Biochemist: The target is a cyanophage baseplate Pam3 plug gp18 domain-containing protein from Acetobacteraceae, possibly just one domain: MSLYTIPLSATAPQTVTATLSGQSCTIDLDWRPQYGLFMSVTLNGNTLCSGRLCLNDTPIIRRVGTALPGDLYFHDTQGNADPELSGLGTRWELIFNTEIS

The starting antibody Fv is: VH: EVQLQESGPSLVKPSQTLSLTCSVTGDSITYFLWSWIRKFPGNKLEYMGYIDYKGSTNYHPSLKSRISITRDTSKNQHYLQLSSVTTEDTATYYCANEPLDYWGEGTLVTVSA VL: DIVLTQSPATLSVTPGDSVSLSCRASQSVSNYLHWYQQKSHESPRLLIKYISIRMSGIPSRFSGSGSGTDFTLSINSVETEDFGMYFCQQDVSNPPTFGGGTKLEIK

Computed backbone of the complex, before any changes:
Amino acid sequence: MSLYTIPLSATAPQTVTATLSGQSCTIDLDWRPQYGLFMSVTLNGNTLCSGRLCLNDTPIIRRVGTALPGDLYFHDTQGNADPELSGLGTRWELIFNTEIS
Amino acid sequence: EVQLQESGPSLVKPSQTLSLTCSVTGDSITYFLWSWIRKFPGNKLEYMGYIDYKGSTNYHPSLKSRISITRDTSKNQHYLQLSSVTTEDTATYYCANEPLDYWGEGTLVTVSA
Amino acid sequence: DIVLTQSPATLSVTPGDSVSLSCRASQSVSNYLHWYQQKSHESPRLLIKYISIRMSGIPSRFSGSGSGTDFTLSINSVETEDFGMYFCQQDVSNPPTFGGGTKLEIK
């Protein structure tokens, strides 16, 4: 299986710890009402990305050669809109895909 | 790490256009929202506006008639233009990402005859 | 525009003192209230987000509290590196706005 859904609450700020490909990831989500949803990702204490704007079906980390084999993105289950706070974890699912990098 | 550096002239005459460049290293500008903030003499900070990932802009209403924020993704730069400047536009100008956690060093622009 | 009023305008203290900086909003900003530090000759640095969440690397002597319209930044046992300007900022509505700042200076 190459797609994994990471459970989220419809709240911000939010920090989620997930085991992705056997490694501990910390995912920080910030909501700014004027701008949208932002993500920072830390893998085993090392920052992979910070302050990345979260867009629908758009890989977030987008870096080659990291120790994380895959990338994260949000998917709108009801259309093609970018993530909004009230729908995190339901309408917009956070997906880890091991087949993209 | 993301690093930002403002550049442009430090002295501009009244009625001219102030033009500044923000050069970004460490990440692609297409993955952020980019904003300009200025600090007046007397330490007042003013949010000027931003450009989003689609190239769309949102400006402070008091500046809307004079401000332009643009970008060049191939150079990894974004730009501020402020037209018809007066001495009241003298300030230190910063570029920053949203959510305002990476800031450039700032550049002082003085508007005087 | 949401006006953020900071008081006092200046705090003169000796290192080791504990201080509180006030930020009052003209209307509710919910939890979208953030604090910035700006030392002399430096750019603003995001210190605390969402009222009370310290950014990575910010010492625990900094803490934030408040709700709605009244917010406080507290510094326990001020150190010499803490002198400078402190700004609160809201981004609940457009345009985002900053407070007028509090200057923390050595007595």

What does the site look like?

Structural biologist: Strands present Asp30, Arg32, Tyr35, Phe38, Arg52 and Leu53, with Gln34 and Arg62 in loops. Antibody residues carry HC or LC, for heavy or light chain, numbered sequentially along each; unlabelled residues are the target's. Every structure and effect I describe comes from computer prediction rather than measurement.

Biochemist: Rate HC Leu33 to Phe with HC Glu98 to Lys: helps, hurts, or neutral?

Structural biologist: It's predicted to hurt badly. Both original residues rest against Tyr35 and Phe38, and the candidate has no reliable bound arrangement. A bulkier ring and a reversed charge may both disturb that patch.

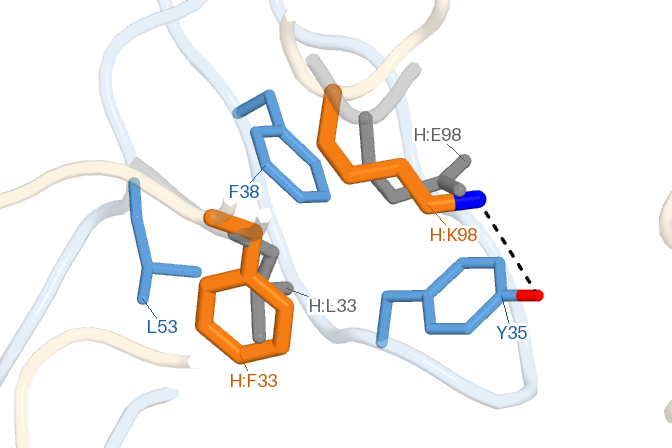
HC Leu33 to Phe and HC Glu98 to Lys near Tyr35 and Phe38, with old side chains gray, new ones orange and target residues blue. In every panel, a dashed line is a polar contact in that particular model; a bond that most other predictions lack is treated as absent in the text.

Biochemist: Up, down, or flat: binding after HC Leu33 to Met and LC Val92 to Pro?

Structural biologist: Down, in the prediction. Methionine keeps Tyr35 and Leu53 but loses Phe38, while LC position 92 only grazes the target either way. Methionine's flexibility or proline's backbone constraint could be responsible.

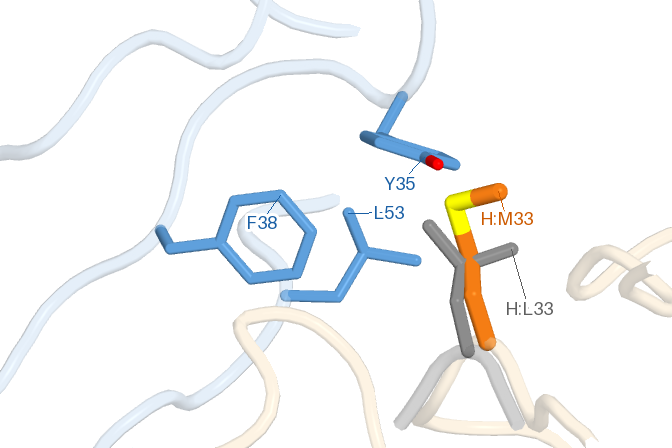
HC Leu33 to Met beside Tyr35, Phe38 and Leu53.

Biochemist: What's the verdict on LC Tyr50 to Leu with LC Asp91 to Gly?

Structural biologist: Very unfavourable, with much weaker predicted binding. LC Tyr50 lies against Pro13 and Asp30 and hydrogen-bonds to Arg32 and the Trp31 backbone; LC Asp91 forms a salt bridge with Arg32. Neither replacement side chain can make those polar bonds, and no dependable complex emerges.

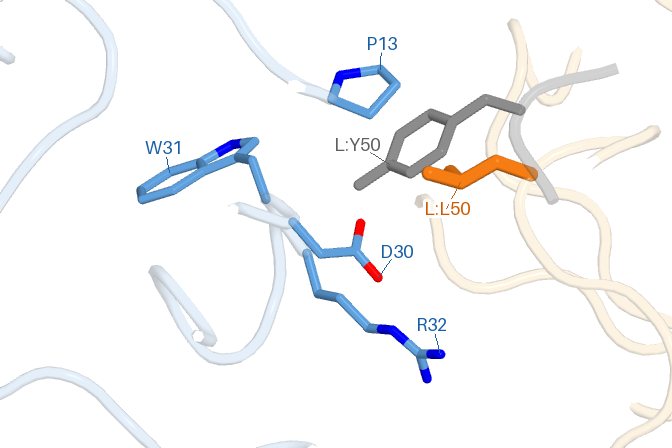
LC Tyr50 to Leu near Pro13, Asp30, Trp31 and Arg32.

Biochemist: Does HC Tyr31 to Asn with LC His34 to Gln help or hurt?

Structural biologist: It's expected to hurt. The asparagine keeps contact with Arg62 and adds hydrogen bonds to it and the Leu53 backbone, but the glutamine hardly reaches Arg32, where histidine packed. Perhaps the new bonds can't repay losing two rings.

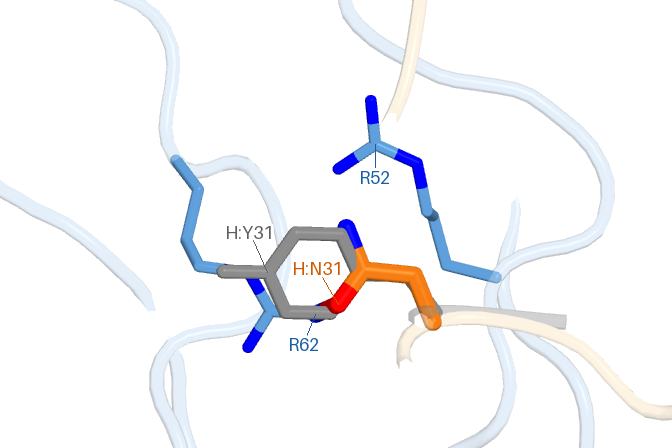
HC Tyr31 to Asn near Arg52 and Arg62.

Biochemist: Which way does binding go with HC Asp27 to Gly and LC Tyr50 to Asn?

Structural biologist: Far down, as modelled. The mutations remove a salt bridge to Arg52 and the tyrosine ring spanning Pro13 and Asp30. The candidate's placement is too uncertain to read new contacts from.

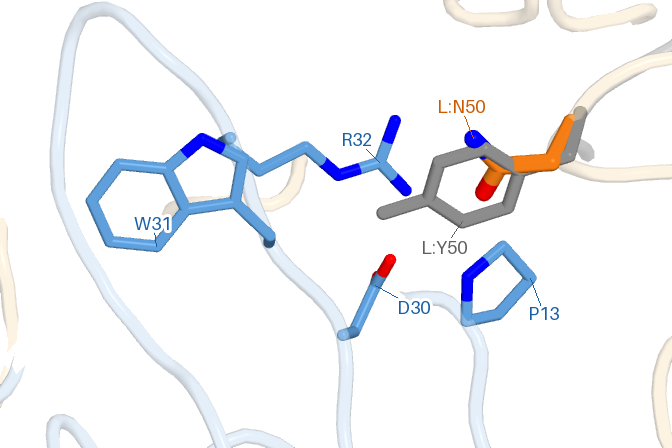
LC Tyr50 to Asn near Pro13, Asp30, Trp31 and Arg32.

Biochemist: Your verdict on HC Leu33 to Ile with HC Pro99 to Leu?

Structural biologist: Neutral, with predicted binding about unchanged. Isoleucine holds Tyr35 and Leu53 without Phe38, and the new CDR-H3 leucine adds Asp30 to proline's contacts with Arg32 and Phe38. LC Lys49 stops packing on Asp30 and LC Asn94 loses its bond to Gln34, so gains and losses may cancel. Neither mutation is kept.

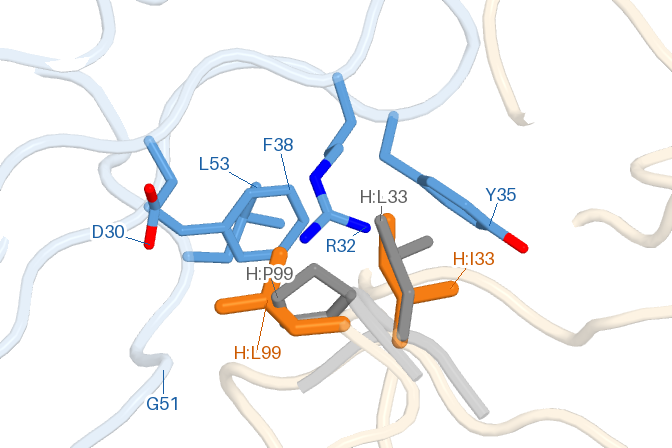
HC Pro99 to Leu and HC Leu33 to Ile among Arg32, Tyr35, Phe38 and Leu53.

Biochemist: Rate HC Asp27 to Gln with HC Phe32 to Trp.

Structural biologist: It hurts predicted binding. Both CDR-H1 positions still touch Arg52, but neutral glutamine cannot keep the salt bridge. That is a plausible cause, though the larger ring may contribute.

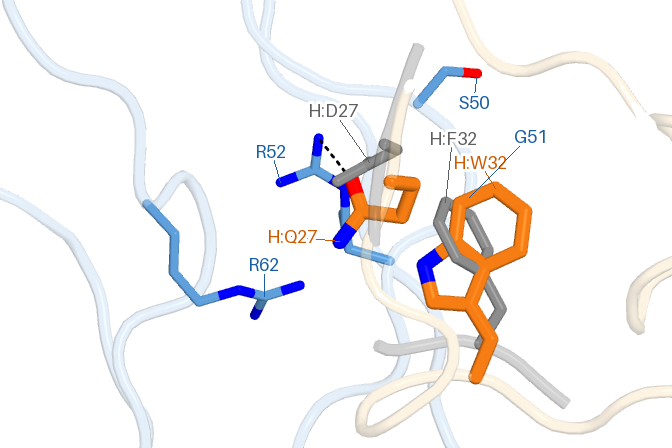
HC Phe32 to Trp and HC Asp27 to Gln near Arg52 and Arg62.

Biochemist: Up, down, or flat after HC Leu33 to Ile and LC Asn94 to Ser?

Structural biologist: Up, by prediction, and this becomes the parent sequence. Isoleucine again sits against Tyr35 and Leu53, while serine keeps the backbone hydrogen bond to Gln34 but drops asparagine's packing there. These contacts don't explain the gain, and neither mutation can take sole credit.

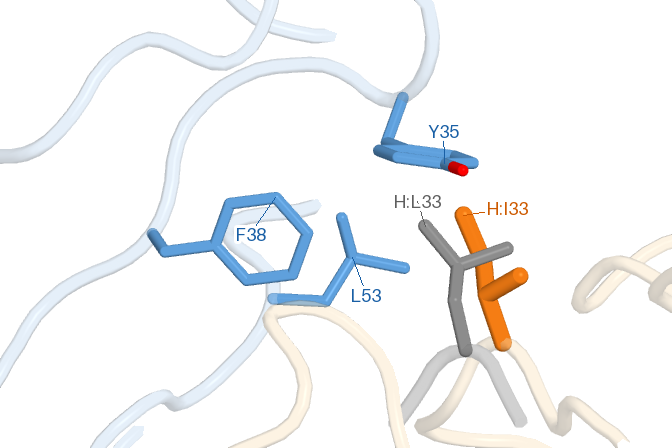
HC Leu33 to Ile beside Tyr35, Phe38 and Leu53.

Biochemist: What's the verdict on LC Ser93 to Lys with LC Ser94 to Ala?

Structural biologist: Neutral: computed binding hardly moves. Both CDR-L3 positions bond to Gln34 through their backbones before and after, which probably makes the side chains less important. The serines stay.

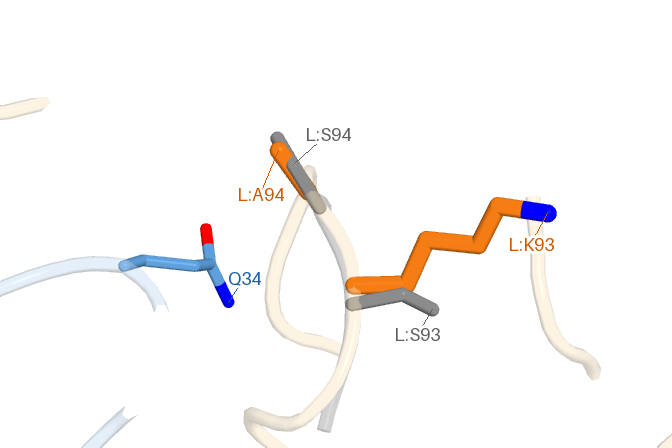
LC Ser94 to Ala and LC Ser93 to Lys beside Gln34.

Biochemist: How do you rate HC Pro99 to Ala with LC Asp91 to Leu?

Structural biologist: It's predicted to hurt greatly. Leucine touches Arg32 but loses the salt bridge and a backbone bond to Gln34. Alanine gains a backbone bond to Arg32 yet gives up packing there and on Gly51. The arginine seems to miss its charged partner.

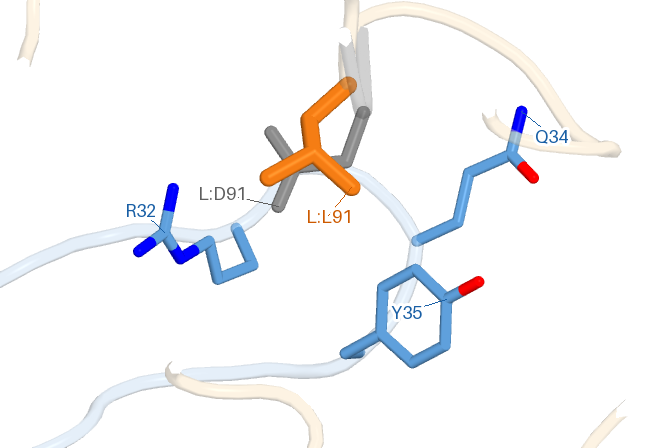
LC Asp91 to Leu near Arg32, Gln34 and Tyr35.

Biochemist: Where does binding go with HC Glu98 to Val and LC Lys49 to Gly?

Structural biologist: It stays about flat in the model. Valine still packs against Tyr35 and Phe38, without glutamate's hydrogen bond to Tyr35, and glycine abandons the Asp30 salt bridge. New bonds from HC Asp101 to Gly51 and HC Tyr102 to Arg52 may compensate. The parent sequence stands.

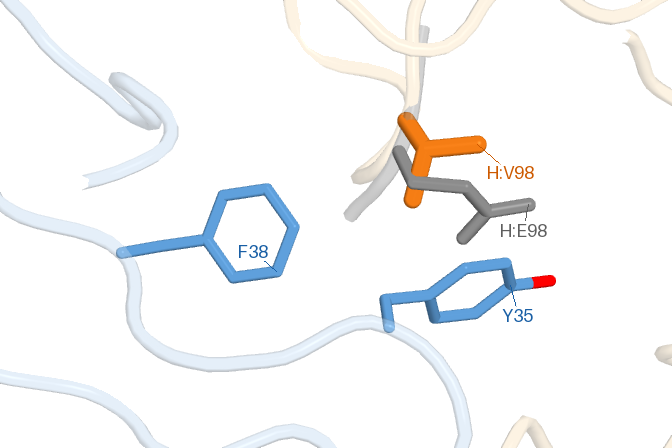
HC Glu98 to Val beside Tyr35 and Phe38.

Biochemist: And the verdict on LC Ile53 to Phe with LC Asp91 to Lys?

Structural biologist: Strongly unfavourable for predicted binding, with no trustworthy complex. The isoleucine's contact was Pro13 and the aspartate's main partner Arg32. Lysine would face that arginine with a like charge, although the added ring could also interfere.

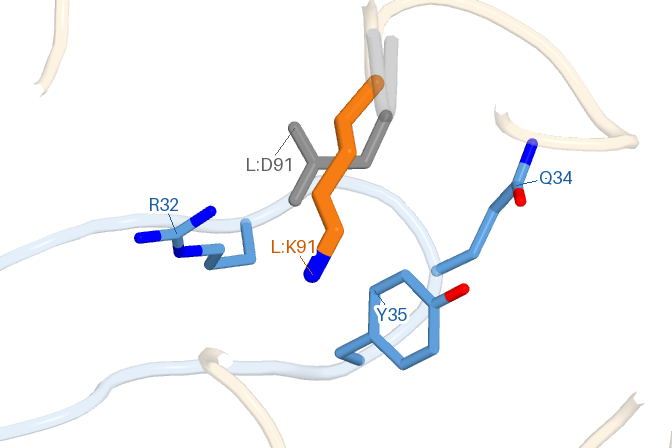
LC Asp91 to Lys near Arg32, Gln34 and Tyr35.

Biochemist: Helps, hurts, or neutral: LC Asp91 to Phe with LC Pro96 to Lys?

Structural biologist: It hurts severely, the prediction says. Phenylalanine lies against Arg32 and Pro33 with no salt bridge, and lysine, replacing a marginal contact, reaches Tyr35 but puts positive charge near Arg32. HC Glu98 now pairs with the arginine, apparently not enough, and CDR-L3 loses its backbone bonds to Gln34.

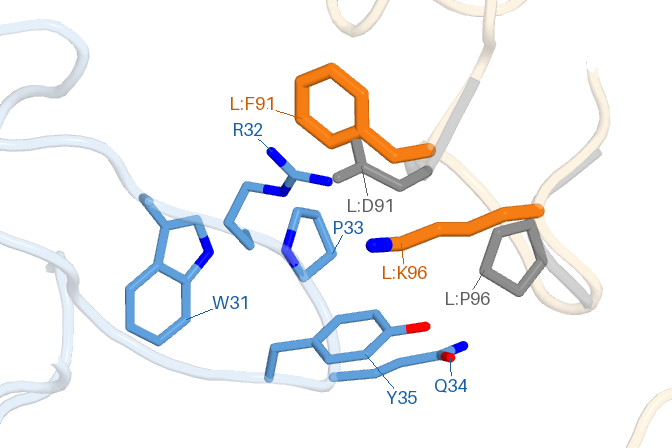
LC Asp91 to Phe and LC Pro96 to Lys near Arg32, Pro33, Gln34 and Tyr35.

Biochemist: Up, down, or flat for HC Asp101 to Gln with LC Val92 to Leu?

Structural biologist: Predicted binding is up, and both join the parent sequence. The longer glutamine keeps the hydrogen bond to Ser50 and adds packing against it, which may help. Leucine, like valine, only brushes Pro33 and Gln34, and LC Ser94 loses its bond to Gln34.

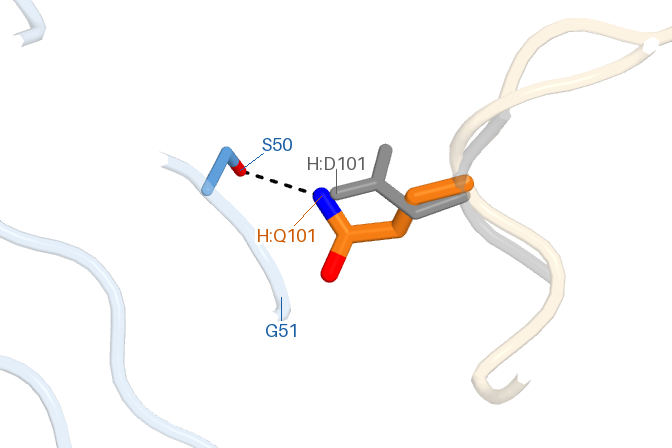
HC Asp101 to Gln beside Ser50 and Gly51.

Biochemist: What's your verdict on HC Tyr53 to Asp with HC Glu98 to Trp?

Structural biologist: Unfavourable, with far weaker binding expected. Aspartate loses tyrosine's bond to Asp82 and sets a charge against hydrophobic Leu53 and Leu55. Tryptophan adds contact with Arg32, but Tyr35 loses its hydrogen bonds from HC Glu98 and HC Tyr47, possibly through crowding.

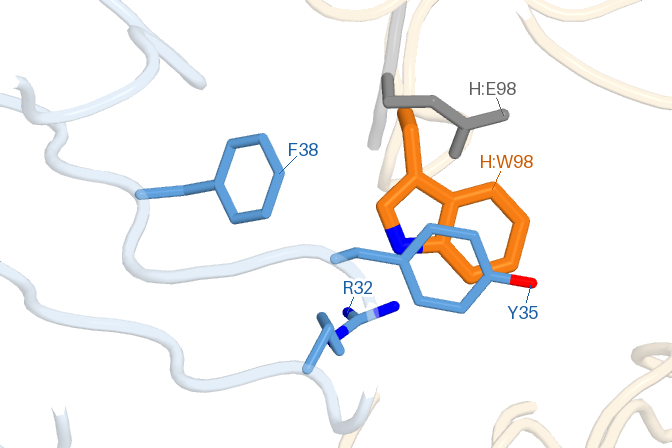
HC Glu98 to Trp among Arg32, Tyr35 and Phe38.

Biochemist: Rate HC Phe32 to Leu with HC Ile33 to Val.

Structural biologist: It hurts a lot, as computed. Leucine still meets Arg52, but the shorter valine keeps only Tyr35 and loses Leu53. LC Asp91 and LC Ser93 lose their bonds to Gln34 while LC Leu92 gains one, suggesting that the smaller side chains shift the wider fit.

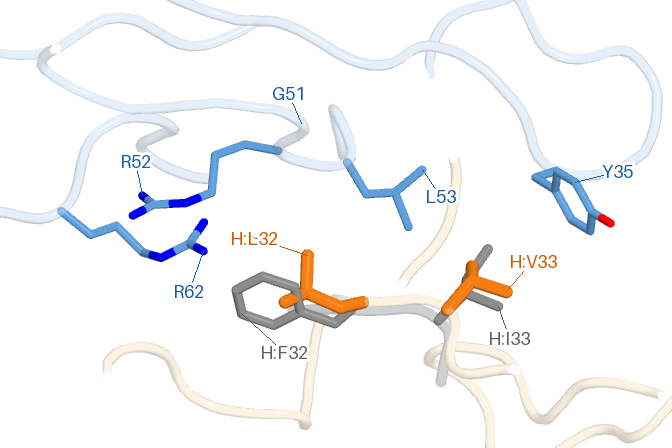
HC Phe32 to Leu and HC Ile33 to Val near Tyr35, Arg52 and Leu53.

Biochemist: Is binding up, down, or flat after HC Tyr53 to Trp and HC Tyr102 to Leu?

Structural biologist: Up, in the prediction, so both are carried forward. Tryptophan keeps Leu53 and Leu55 but drops the Asp82 bond; leucine gives up a bond to the Ser50 backbone and makes no lasting contact. A broader ring over the target's leucines may outweigh those losses, though that's inference.

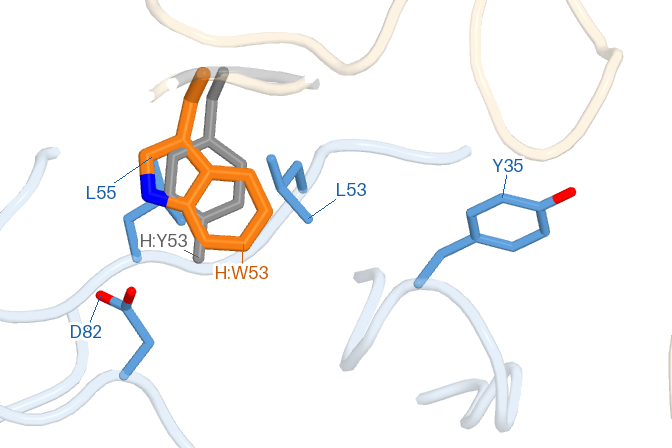
HC Tyr53 to Trp near Leu53, Leu55 and Asp82.

Biochemist: The verdict on HC Pro99 to Gly with LC Lys49 to Tyr?

Structural biologist: Very unfavourable for modelled binding. Glycine scarcely reaches Arg32, Phe38 and Gly51, where proline packed, and tyrosine loses the Asp30 salt bridge. HC Glu98 swaps Phe38 for Arg32, hinting at a loosened CDR-H3. Since an earlier candidate tolerates losing LC Lys49, I suspect the glycine, without excluding tyrosine's bulk.

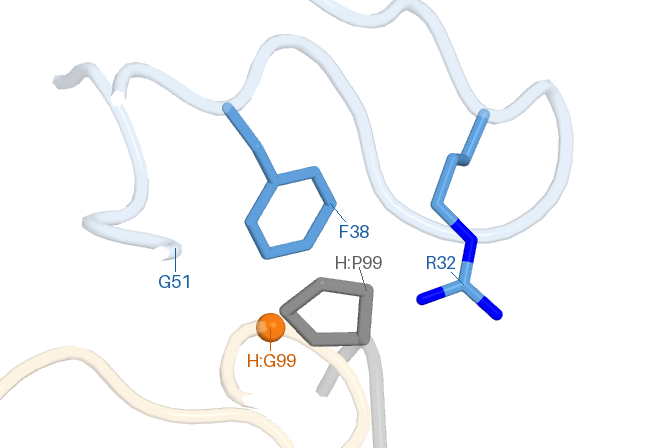
HC Pro99 to Gly near Arg32, Phe38 and Gly51.

Biochemist: Which design is best overall?

Structural biologist: The one combining HC Leu33 to Ile, HC Tyr53 to Trp, HC Asp101 to Gln, HC Tyr102 to Leu, LC Val92 to Leu and LC Asn94 to Ser. It's predicted to bind far better than the start, with a confidently modelled interface: VH: EVQLQESGPSLVKPSQTLSLTCSVTGDSITYFIWSWIRKFPGNKLEYMGYIDWKGSTNYHPSLKSRISITRDTSKNQHYLQLSSVTTEDTATYYCANEPLQLWGEGTLVTVSA VL: DIVLTQSPATLSVTPGDSVSLSCRASQSVSNYLHWYQQKSHESPRLLIKYISIRMSGIPSRFSGSGSGTDFTLSINSVETEDFGMYFCQQDLSSPPTFGGGTKLEIK

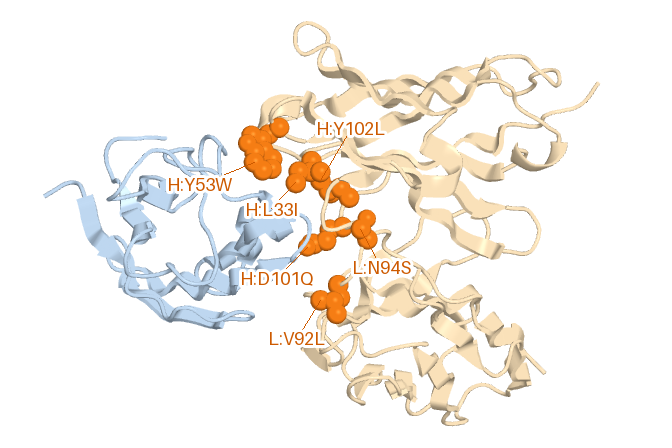
The final complex, with the target pale blue, the antibody pale orange and side chains that differ from the start as orange spheres.

Biochemist: So what does this target want from a binder?

Structural biologist: Mutations come in pairs here, so single positions are judged by inference. The predictions favour acids facing the arginines, LC Asp91 for Arg32 and HC Asp27 for Arg52 and Arg62, with LC Tyr50 across Pro13, Asp30 and Trp31. The hydrophobic patch of Tyr35, Phe38, Leu53 and Leu55 suits HC Ile33, a broad aromatic at HC position 53, and enough side chain to pack at HC position 99, proline or leucine. Glutamine at HC position 101 fits Ser50, while Gln34 is held largely through CDR-L3 backbone.

They disfavour positive charge near Arg32, charge against the target's leucines, tryptophan or lysine at HC position 98, and shrinking HC positions 33 or 99.